An antibody Fv against the Toprim domain of RecR

The starting design was an antibody Fv that sat against a largely helical face of the Toprim domain of recombination protein RecR from Staphylococcus aureus. All structures and binding effects described here came from computation, and none was measured.

Target: SVICVVEDDKDVIAMEKMREYKGLYHVLHGSISPMDGIGPEDINIPSLIERLKNDEVSELILAMNPNLEGESTAMYISRLVKPIGIKVTRLAQGLS

Starting design: VH: QITLKESGPTLVKPTQTLTLTCTVSGFSLTSAKVHWIRQPPGKALEWLGVINGDGDKYYNAAFMSRLTITKDNSKNQVVLTMNNMDPVDTATYYCARTIEDDLYFDYWGQGTLVTVSS VL: DIQMTQSPSSLSASVGDRVTITCKASQDIVKFLAWYQQKPGKAPKLLIYDASSRATGVPDRFSGSGYGTDFTFTISSLQPEDIATYFCQQDAMILITFGQGTKLEIK

Co-folded model of the target and the binder:
């Protein structure tokens, strides 16, 4: 299966409006923010990792917002899941 | 052979704008990210910002009001512009690269000392 | 931002000694820590990435370990050319931060 990772529920709505994606979602409910003291354990990253280990996932799509926090989150997840061997795709420009 | 080299003025007066150029060789600016990092004399390294292969930019919040990073992929140049220089900005300025989503710097320029004084 | 606390700030050791430097992160950074060597007047050189992976061309006497917040850098048998300042760097998050360095001298 394919999982699209988004920061919040509004991003799911935006992705669904494009009508090109048919896979599953994982909602982080936030983003990594070193300045605000929000780390990976404060958002749904550990549960994503468990989901990837327990499910048959062929591709992970990272659909973070194009800002410092979104880029930080995408880079962290990408590096953390690399040893699992799942294909990781970054959306370059967001959902518009 | 992968190289990065910083060039620009070595002396800047307070309030002036600093412009430094990082010239790269041995890799494409579209497939790598170039960061600017500085080191005040006797102090720790400070990360300033990055320009990604696709042109997206991210800056350290402490400097973002006066910092601009641009590049010209065809000239293999990354340019740092820093407004309103102050004597506390005296430092050795480095450009360095990362690839893919890694944030460790595999290649560094030799650095250029910029002194800010009247 | 993530603060990196490095210790000791300086140390002196003899050729052949085992040298250990520690680095502590203010937040969990998993394994995303790098170690650099910086000789006077020179740019840093990458030695270790991902806490324990040796960069290309780096001698086997340099090693790293750690996970989470506590990290260790080791030189198994100190050589004369290892005189330098050593820095840790967290590379978990794009707002990159560095330790203040450990100055290593040969006695």
């Amino acid at each position: 299966s394919v999982i699209c990772v988004v920061e919040d529920d509004k991003d799911v709505i935006a992705m669904e409006k494009m009508r090109e994606y048919k896979g599953l979602y994982h909602v982080l409910h936030g983003s990594i923010s070193p300045m605000d003291g929000i780390g990976p354990e404060d958002i749904n990253i550990p549960s994503l990792i468990e989901r990837l280990k327990n499910d048959e996932v062929s591709e992970l799509i990272l659909a973070m917002n194009p800002n410092l926090e979104g880029e930080s989150t995408a880079m962290y997840i990408s590096r953390l899941v690399k040893p699992i061997g799942i294909k990781v795709t970054r959306l370059a420009q967001g959902l518009s | 052979q992968i190289t990065l080299k910083e060039s620009g003025p070595t002396l800047v007066k307070p309030t002036q704008t600093l412009t430094l150029t990082c010239t790269v060789s041995g890799f494409s600016l579209t497939s790598a990210k170039v960061h600017w990092i500085r080191q005040p004399p006797g102090k720790a390294l400070e990360w300033l910002g990055v320009i990604n292969g696709d042109g997206d930019k991210y800056y350290n919040a402490a400097f973002m009001s006066r910092l601009t990073i641009t590049k010209d992929n065809s000239k293999n140049q990354v340019v740092l512009t820093m407004n309103n220089m102050d004597p506390v900005d005296t430092a050795t300025y480095y450009c360095a690269r990362t690839i893919e989503d890694d944030l460790y710097f595999d290649y560094w320029g030799q650095g250029t000392l910029v002194t800010v004084s009247s | 931002d993530i603060q990196m606390t490095q210790s000791p700030s300086s140390l002196s050791a003899s050729v052949g000694d085992r040298v250990t430097i520690t680095c502590k992160a203010s937040q969990d950074i998993v394994k995303f820590l790098a170690w650099y060597q910086q000789k006077p007047g020179k740019a840093p050189k990458l030695l270790i990435y991902d806490a324990s992976s040796r960069a290309t061309g780096v001698p086997d006497r340099f090693s790293g370990s750690g996970y989470g917040t506590d990290f260790t850098f080791t030189i198994s048998s100190l050589q004369p050319e290892d005189i330098a300042t050593y820095f840790c760097q967290q590379d978990a998050m794009i707002l990159i931060t560095f330790g203040q360095g450990t100055k290593l001298e040969i006695k």

Numbering ran sequentially along each chain, without an antibody scheme. Antibody residues are labelled heavy or light throughout, and all others belong to the target.

Heavy K33 and heavy N52 made polar contacts with target E71, while heavy Y58 lay over N67, L68 and E71. Heavy D101 hydrogen-bonded to S78 and paired with R90, and heavy L103 rested on M75. Light F32 covered Y76 and R79, and light D91 formed a salt bridge with that arginine. Further along the same loop, light M93 met I32, P34 and P40, and light I94 touched L68.

The first design carried light F32D, replacing the ring that lay against target Y76 and R79. It was predicted to be a far worse binder than the start, and no reliable pose emerged. An aspartate might seem a natural partner for arginine, but it probably could not replace the broad nonpolar surface of the ring, and burying a carboxylate is costly. The start remained the running best.

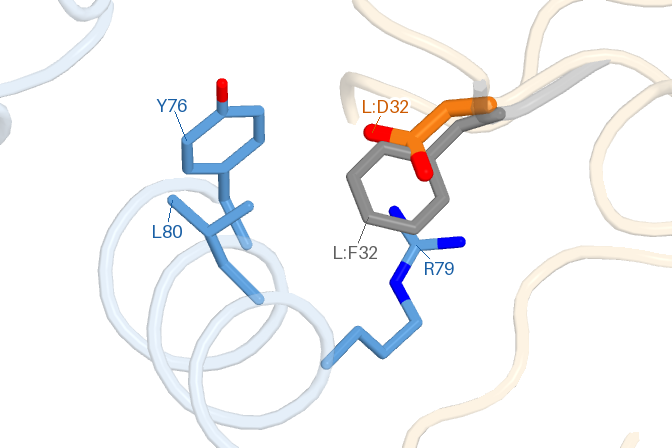
Light F32D beside target Y76, R79 and L80, with the old side chain gray, the new one orange and target residues blue. Throughout, dashed lines are the polar contacts of just the one model drawn; only those that persist from model to model count as bonds in the text.

The next design combined heavy V34L, heavy D102N and light I96W. Heavy D102 had grazed target M75, R79 and K82, and the other two had no lasting contact. The computed change in binding was a large decrease, and the design was dropped. Without a dependable model of the complex, the loss could not be traced to any one mutation.

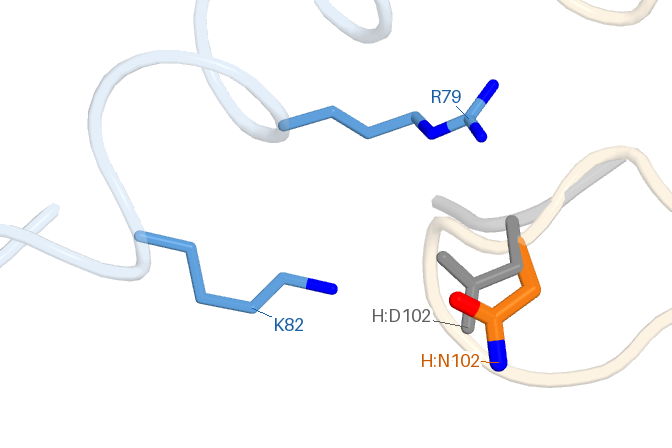
Heavy D102N with target R79 and K82.

Light I94L altered the CDR-L3 residue that touched target L68. The variant's predicted engagement with the target intensified, and it became the running best. The leucine kept L68, reached E71 and M75, and made a backbone hydrogen bond to S72. Elsewhere, light D50 gained a salt bridge with R79 and light L95 left P34. Moving the side-chain branch one carbon outward probably let the loop settle more closely against the helix.

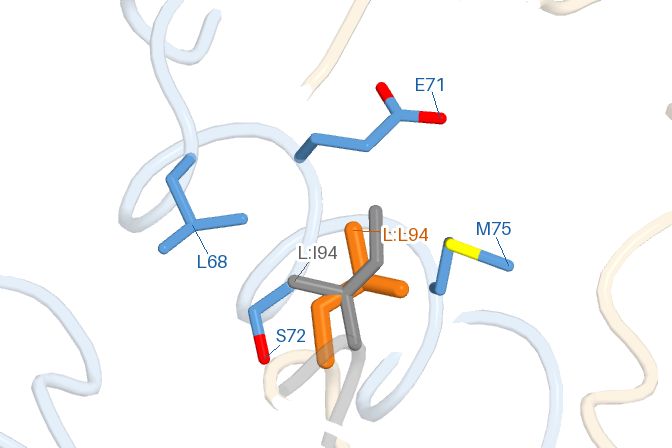
Light I94L among target L68, E71, S72 and M75.

Heavy L103F enlarged the CDR-H3 side chain resting on target M75. Modelled with the target, this variant seemed a far weaker binder than the running best and was discarded. It could not be placed with confidence, which suggested that the space beside M75 did not accommodate a rigid ring.

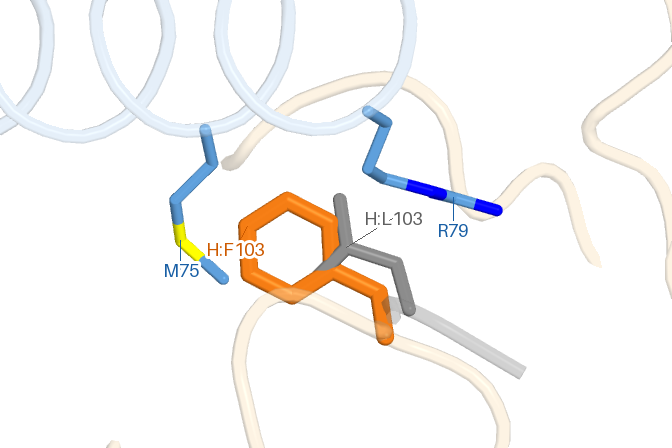
Heavy L103F near target M75 and R79.

Heavy D102N, heavy L103N and light L94I came together. In the running best, heavy D102 paired with target R79, heavy L103 lay on M75, and light L94 met L68, E71, S72 and M75. The set was a large predicted loss for binding and was not kept. No trustworthy pose resulted. Undoing the light-chain leucine probably contributed, but the shares of the two asparagines were unknown.

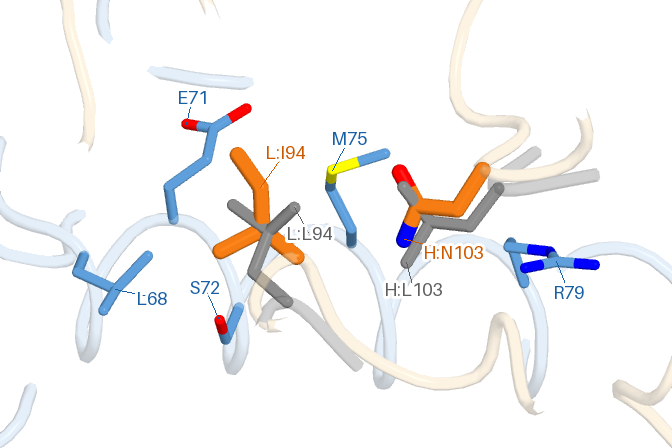
Light L94I and heavy L103N with target L68, E71, S72, M75 and R79.

Light S53N changed a CDR-L2 residue with no persistent target contact. The prediction marked it as probably neutral, and the running best stood. The asparagine also stayed clear of the target. Among shifts elsewhere, heavy W47 met L68, and R79 gained backbone hydrogen bonds while losing its salt bridges to heavy D102 and light D50.

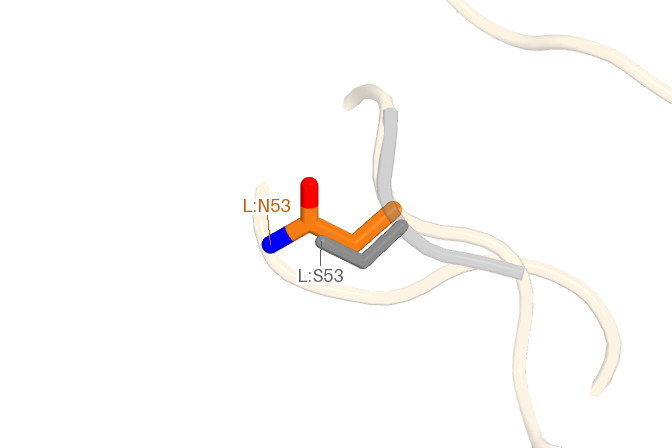
Light S53N, with no target residue near enough to draw.

Another design joined heavy D102Y, heavy L103G and light D50N. Both aspartates had paired with target R79, and the leucine had covered M75. Computed binding decreased sharply, no clear pose was found, and the mutations were set aside. The same salt bridges had vanished without penalty in the preceding design, so the missing leucine side chain or the bulky tyrosine seemed a likelier cause, though neither was isolated.

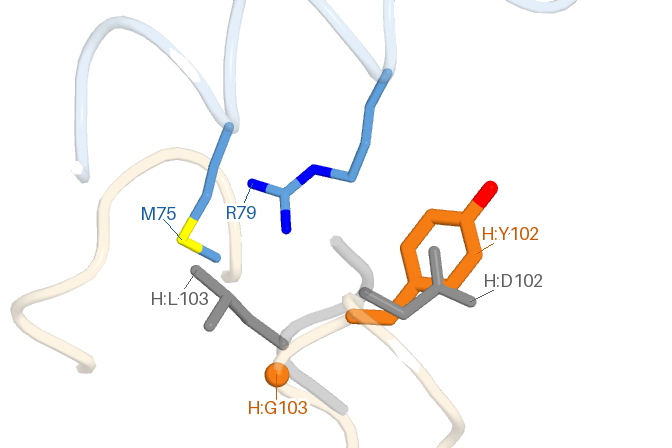
Heavy D102Y and heavy L103G beside target M75 and R79.

Heavy D102E lengthened an acid that paired with target R79. Predicted engagement remained about steady, and the aspartate was retained. The glutamate lay against R79 and formed its salt bridge with K82 instead, while light D50 lost its own to R79. With two basic residues nearby, one pairing apparently served as well as another.

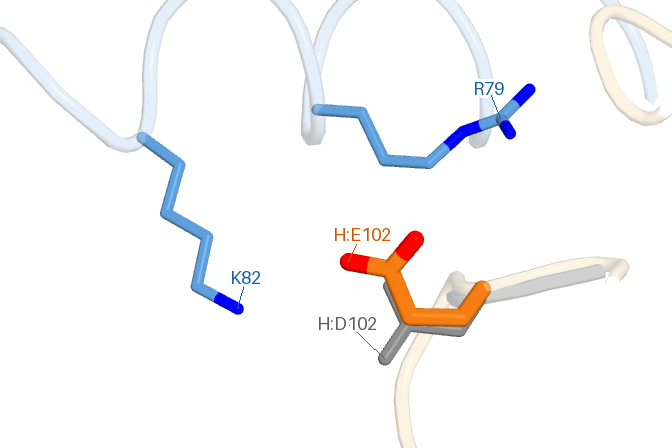
Heavy D102E with target R79 and K82.

Heavy Y59E replaced a CDR-H2 tyrosine that only brushed target L68. In the modelled complex it seemed no different as a binder, and it was not adopted. The glutamate was just as marginal, suggesting a position at the rim of the interface. Heavy D102 and light D50 again lost their salt bridges to R79 at no evident cost.

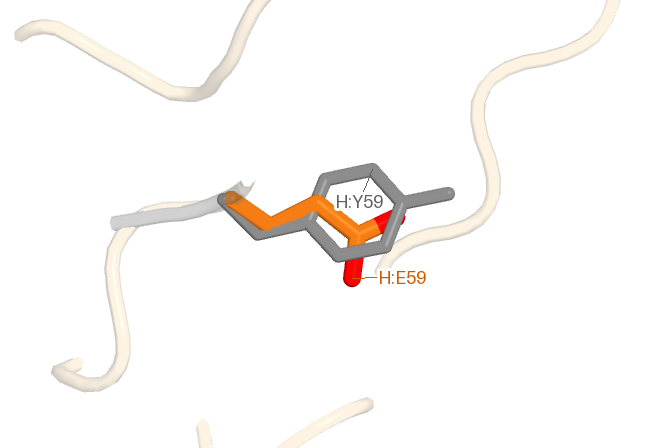
Heavy Y59E, with no target residue within drawing distance.

Light A55F put a ring at a CDR-L2 position that had no regular contact with the target. It was computed to be binding-neutral and was not carried forward. The phenylalanine found no target partner either, which probably explained the indifference, although heavy W47 gained contact with L68.

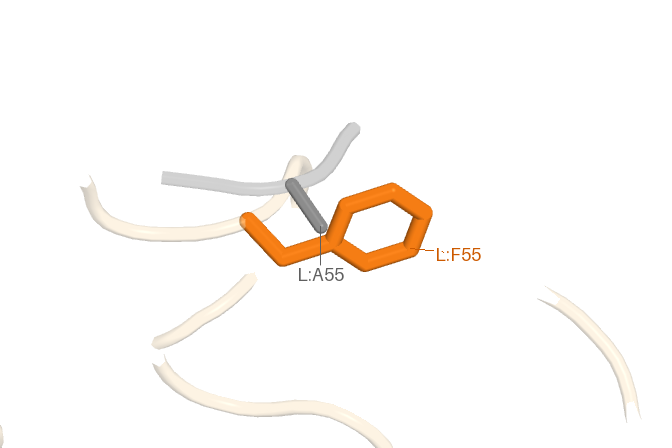
Light A55F, with no target residue close enough to show.

Heavy K33R, heavy N52T and light D91S were then combined. The lysine had formed a salt bridge with target E71, the asparagine had hydrogen-bonded to it, and the aspartate had held R79 by both charge and a backbone hydrogen bond. The design was predicted to be a better binder, and all three mutations entered the running best.

Heavy R33 kept the E71 bridge and also lay on M75, despite approaching the like charge of R90. Heavy T52 scarcely reached E71, and light S91 kept only the backbone bond. Target R79 also lost its bridges to heavy D102 and light D50 but gained a backbone hydrogen bond with heavy D101, while light I2 and light Q27 engaged P34. Added packing and hydrogen bonding may have outweighed the lost ion pairs, but no single mutation could be credited.

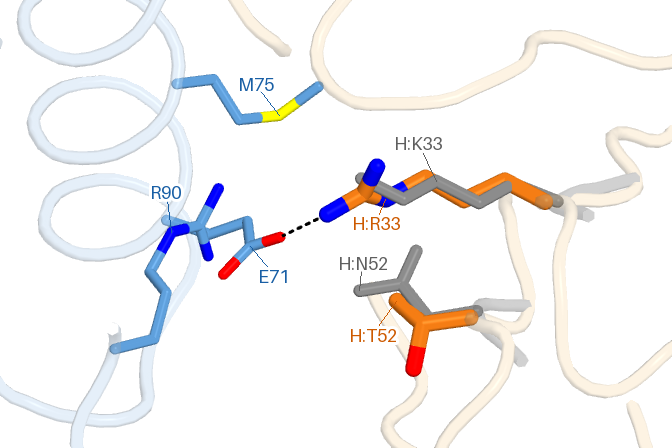
Heavy K33R and heavy N52T with target E71, M75 and R90.

The following design carried heavy L103N, light F32Y and light L94Q. Heavy L103 had touched target M75, light F32 had covered Y76, R79 and L80, and light L94 had met L68, E71 and S72. The predicted change in binding was a decrease, so the running best stood. Heavy N103 still touched M75, and light Q94 kept the leucine's contacts and added M75, but light Y32 retained only R79. Heavy R33 left M75, heavy Y58 shifted from L68 toward P66, and heavy D101 drew near the like charge of E71. All three mutations added polarity against largely nonpolar surface, a plausible shared cause.

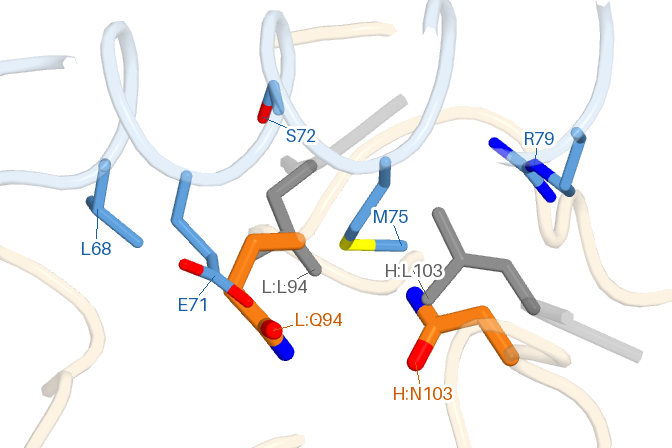
Light L94Q and heavy L103N with target L68, E71, S72, M75 and R79.

Heavy Y59D returned to the tyrosine that skimmed target L68. Modelled engagement held roughly steady, and the tyrosine stayed. Like glutamate before it, aspartate hardly reached L68, consistent with a side chain that contributed little.

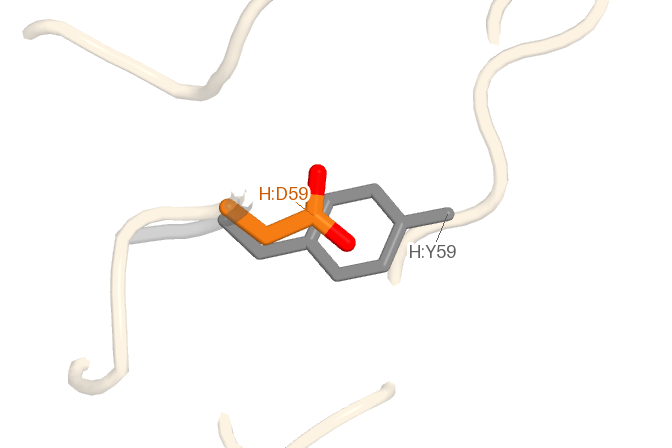
Heavy Y59D, with no target residue near enough to include.

Light M93F changed the CDR-L3 methionine that then lay on target I32 and P34. Modelled in complex, the variant seemed a stronger binder and became the running best. The phenylalanine kept both contacts and extended to P40 and Y76. Light Q27 also settled against P34, and heavy Y58 gained a hydrogen bond to E71. Aromatic rings pack well against proline and tyrosine, and this one probably filled the nonpolar patch more completely than flexible methionine had.

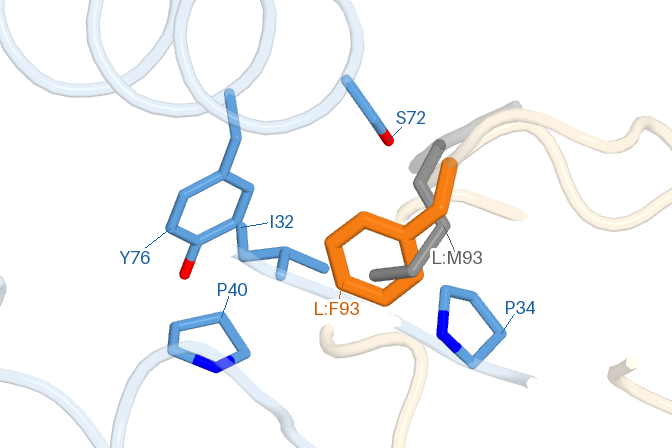
Light M93F among target I32, P34, P40, S72 and Y76.

Heavy D101L, light V30F and light S91Y were introduced together. Heavy D101 had touched target M75, hydrogen-bonded to S78 and R79, and paired with R90. Light V30 had grazed Y76, and light S91 had made a backbone hydrogen bond to R79. The combination was a large predicted loss for binding and was rejected. Its pose was too uncertain to interpret. Loss of the aspartate's polar bonds or crowding by two new rings could each have been responsible.

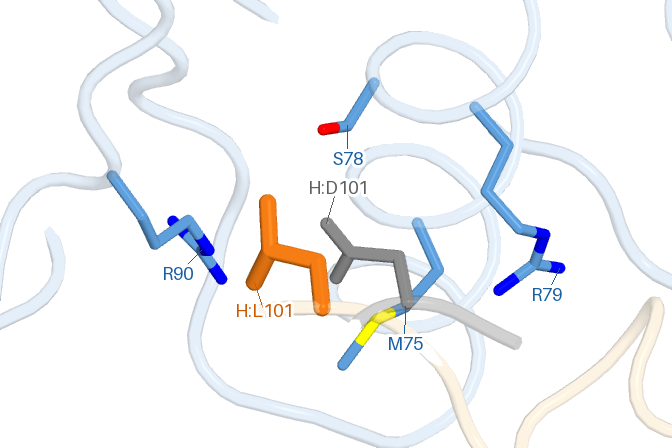
Heavy D101L beside target M75, S78, R79 and R90.

Heavy D102E was tried again, now in a setting where the aspartate only brushed target M75 and R79. It was computed to be a probably neutral change and was not kept. The glutamate rested on R79 without forming a salt bridge, apparently too small a gain to matter.

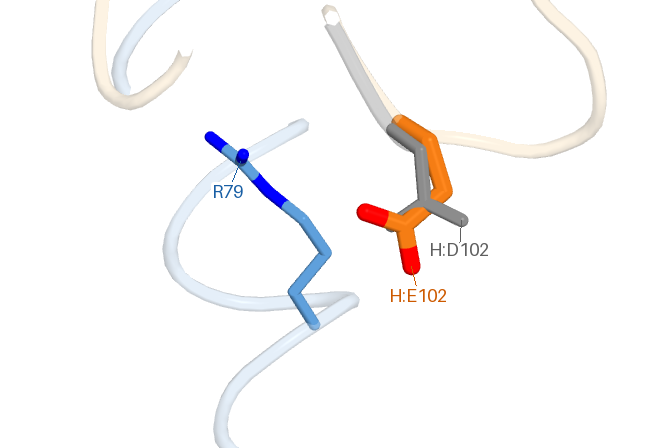
Heavy D102E next to target R79.

The best design overall carried heavy K33R, heavy N52T, light D91S, light M93F and light I94L. It was predicted to bind far better than the start, and its interface was modelled with confidence.

Final design: VH: QITLKESGPTLVKPTQTLTLTCTVSGFSLTSARVHWIRQPPGKALEWLGVITGDGDKYYNAAFMSRLTITKDNSKNQVVLTMNNMDPVDTATYYCARTIEDDLYFDYWGQGTLVTVSS VL: DIQMTQSPSSLSASVGDRVTITCKASQDIVKFLAWYQQKPGKAPKLLIYDASSRATGVPDRFSGSGYGTDFTFTISSLQPEDIATYFCQQSAFLLITFGQGTKLEIK

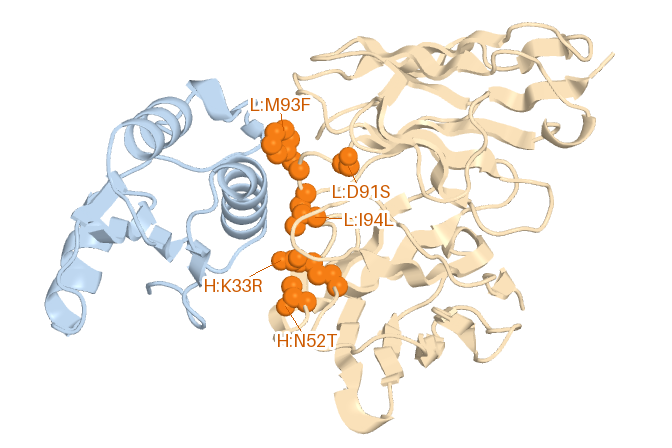
The whole final complex, with the target pale blue, the binder pale orange and the side chains that differ from the start as orange spheres.

Taken together, the predictions favored closely fitted nonpolar side chains in CDR-L3: phenylalanine at light 93 against target I32, P34, P40 and Y76, and leucine at light 94 against L68 and E71. They also favored keeping the ring of light F32 over Y76 and R79, and the leucine at heavy 103 on M75. Around this packing, the best model placed a base at heavy 33 and a tyrosine at heavy 58 against E71, and an acid at heavy 101 against S78 and R90, although none was tested alone. Light S91 and light A92 held R79 through backbone hydrogen bonds, and heavy E100 paired with K82.

Salt bridges to R79 appeared dispensable, and the mutations at heavy 59, light 53 and light 55 offered no predicted gain. The predictions disfavored an acid at light 32 and a phenylalanine at heavy 103. With less certainty, they also disfavored making several packing residues polar at once, or adding bulky rings while removing the acid at heavy 101.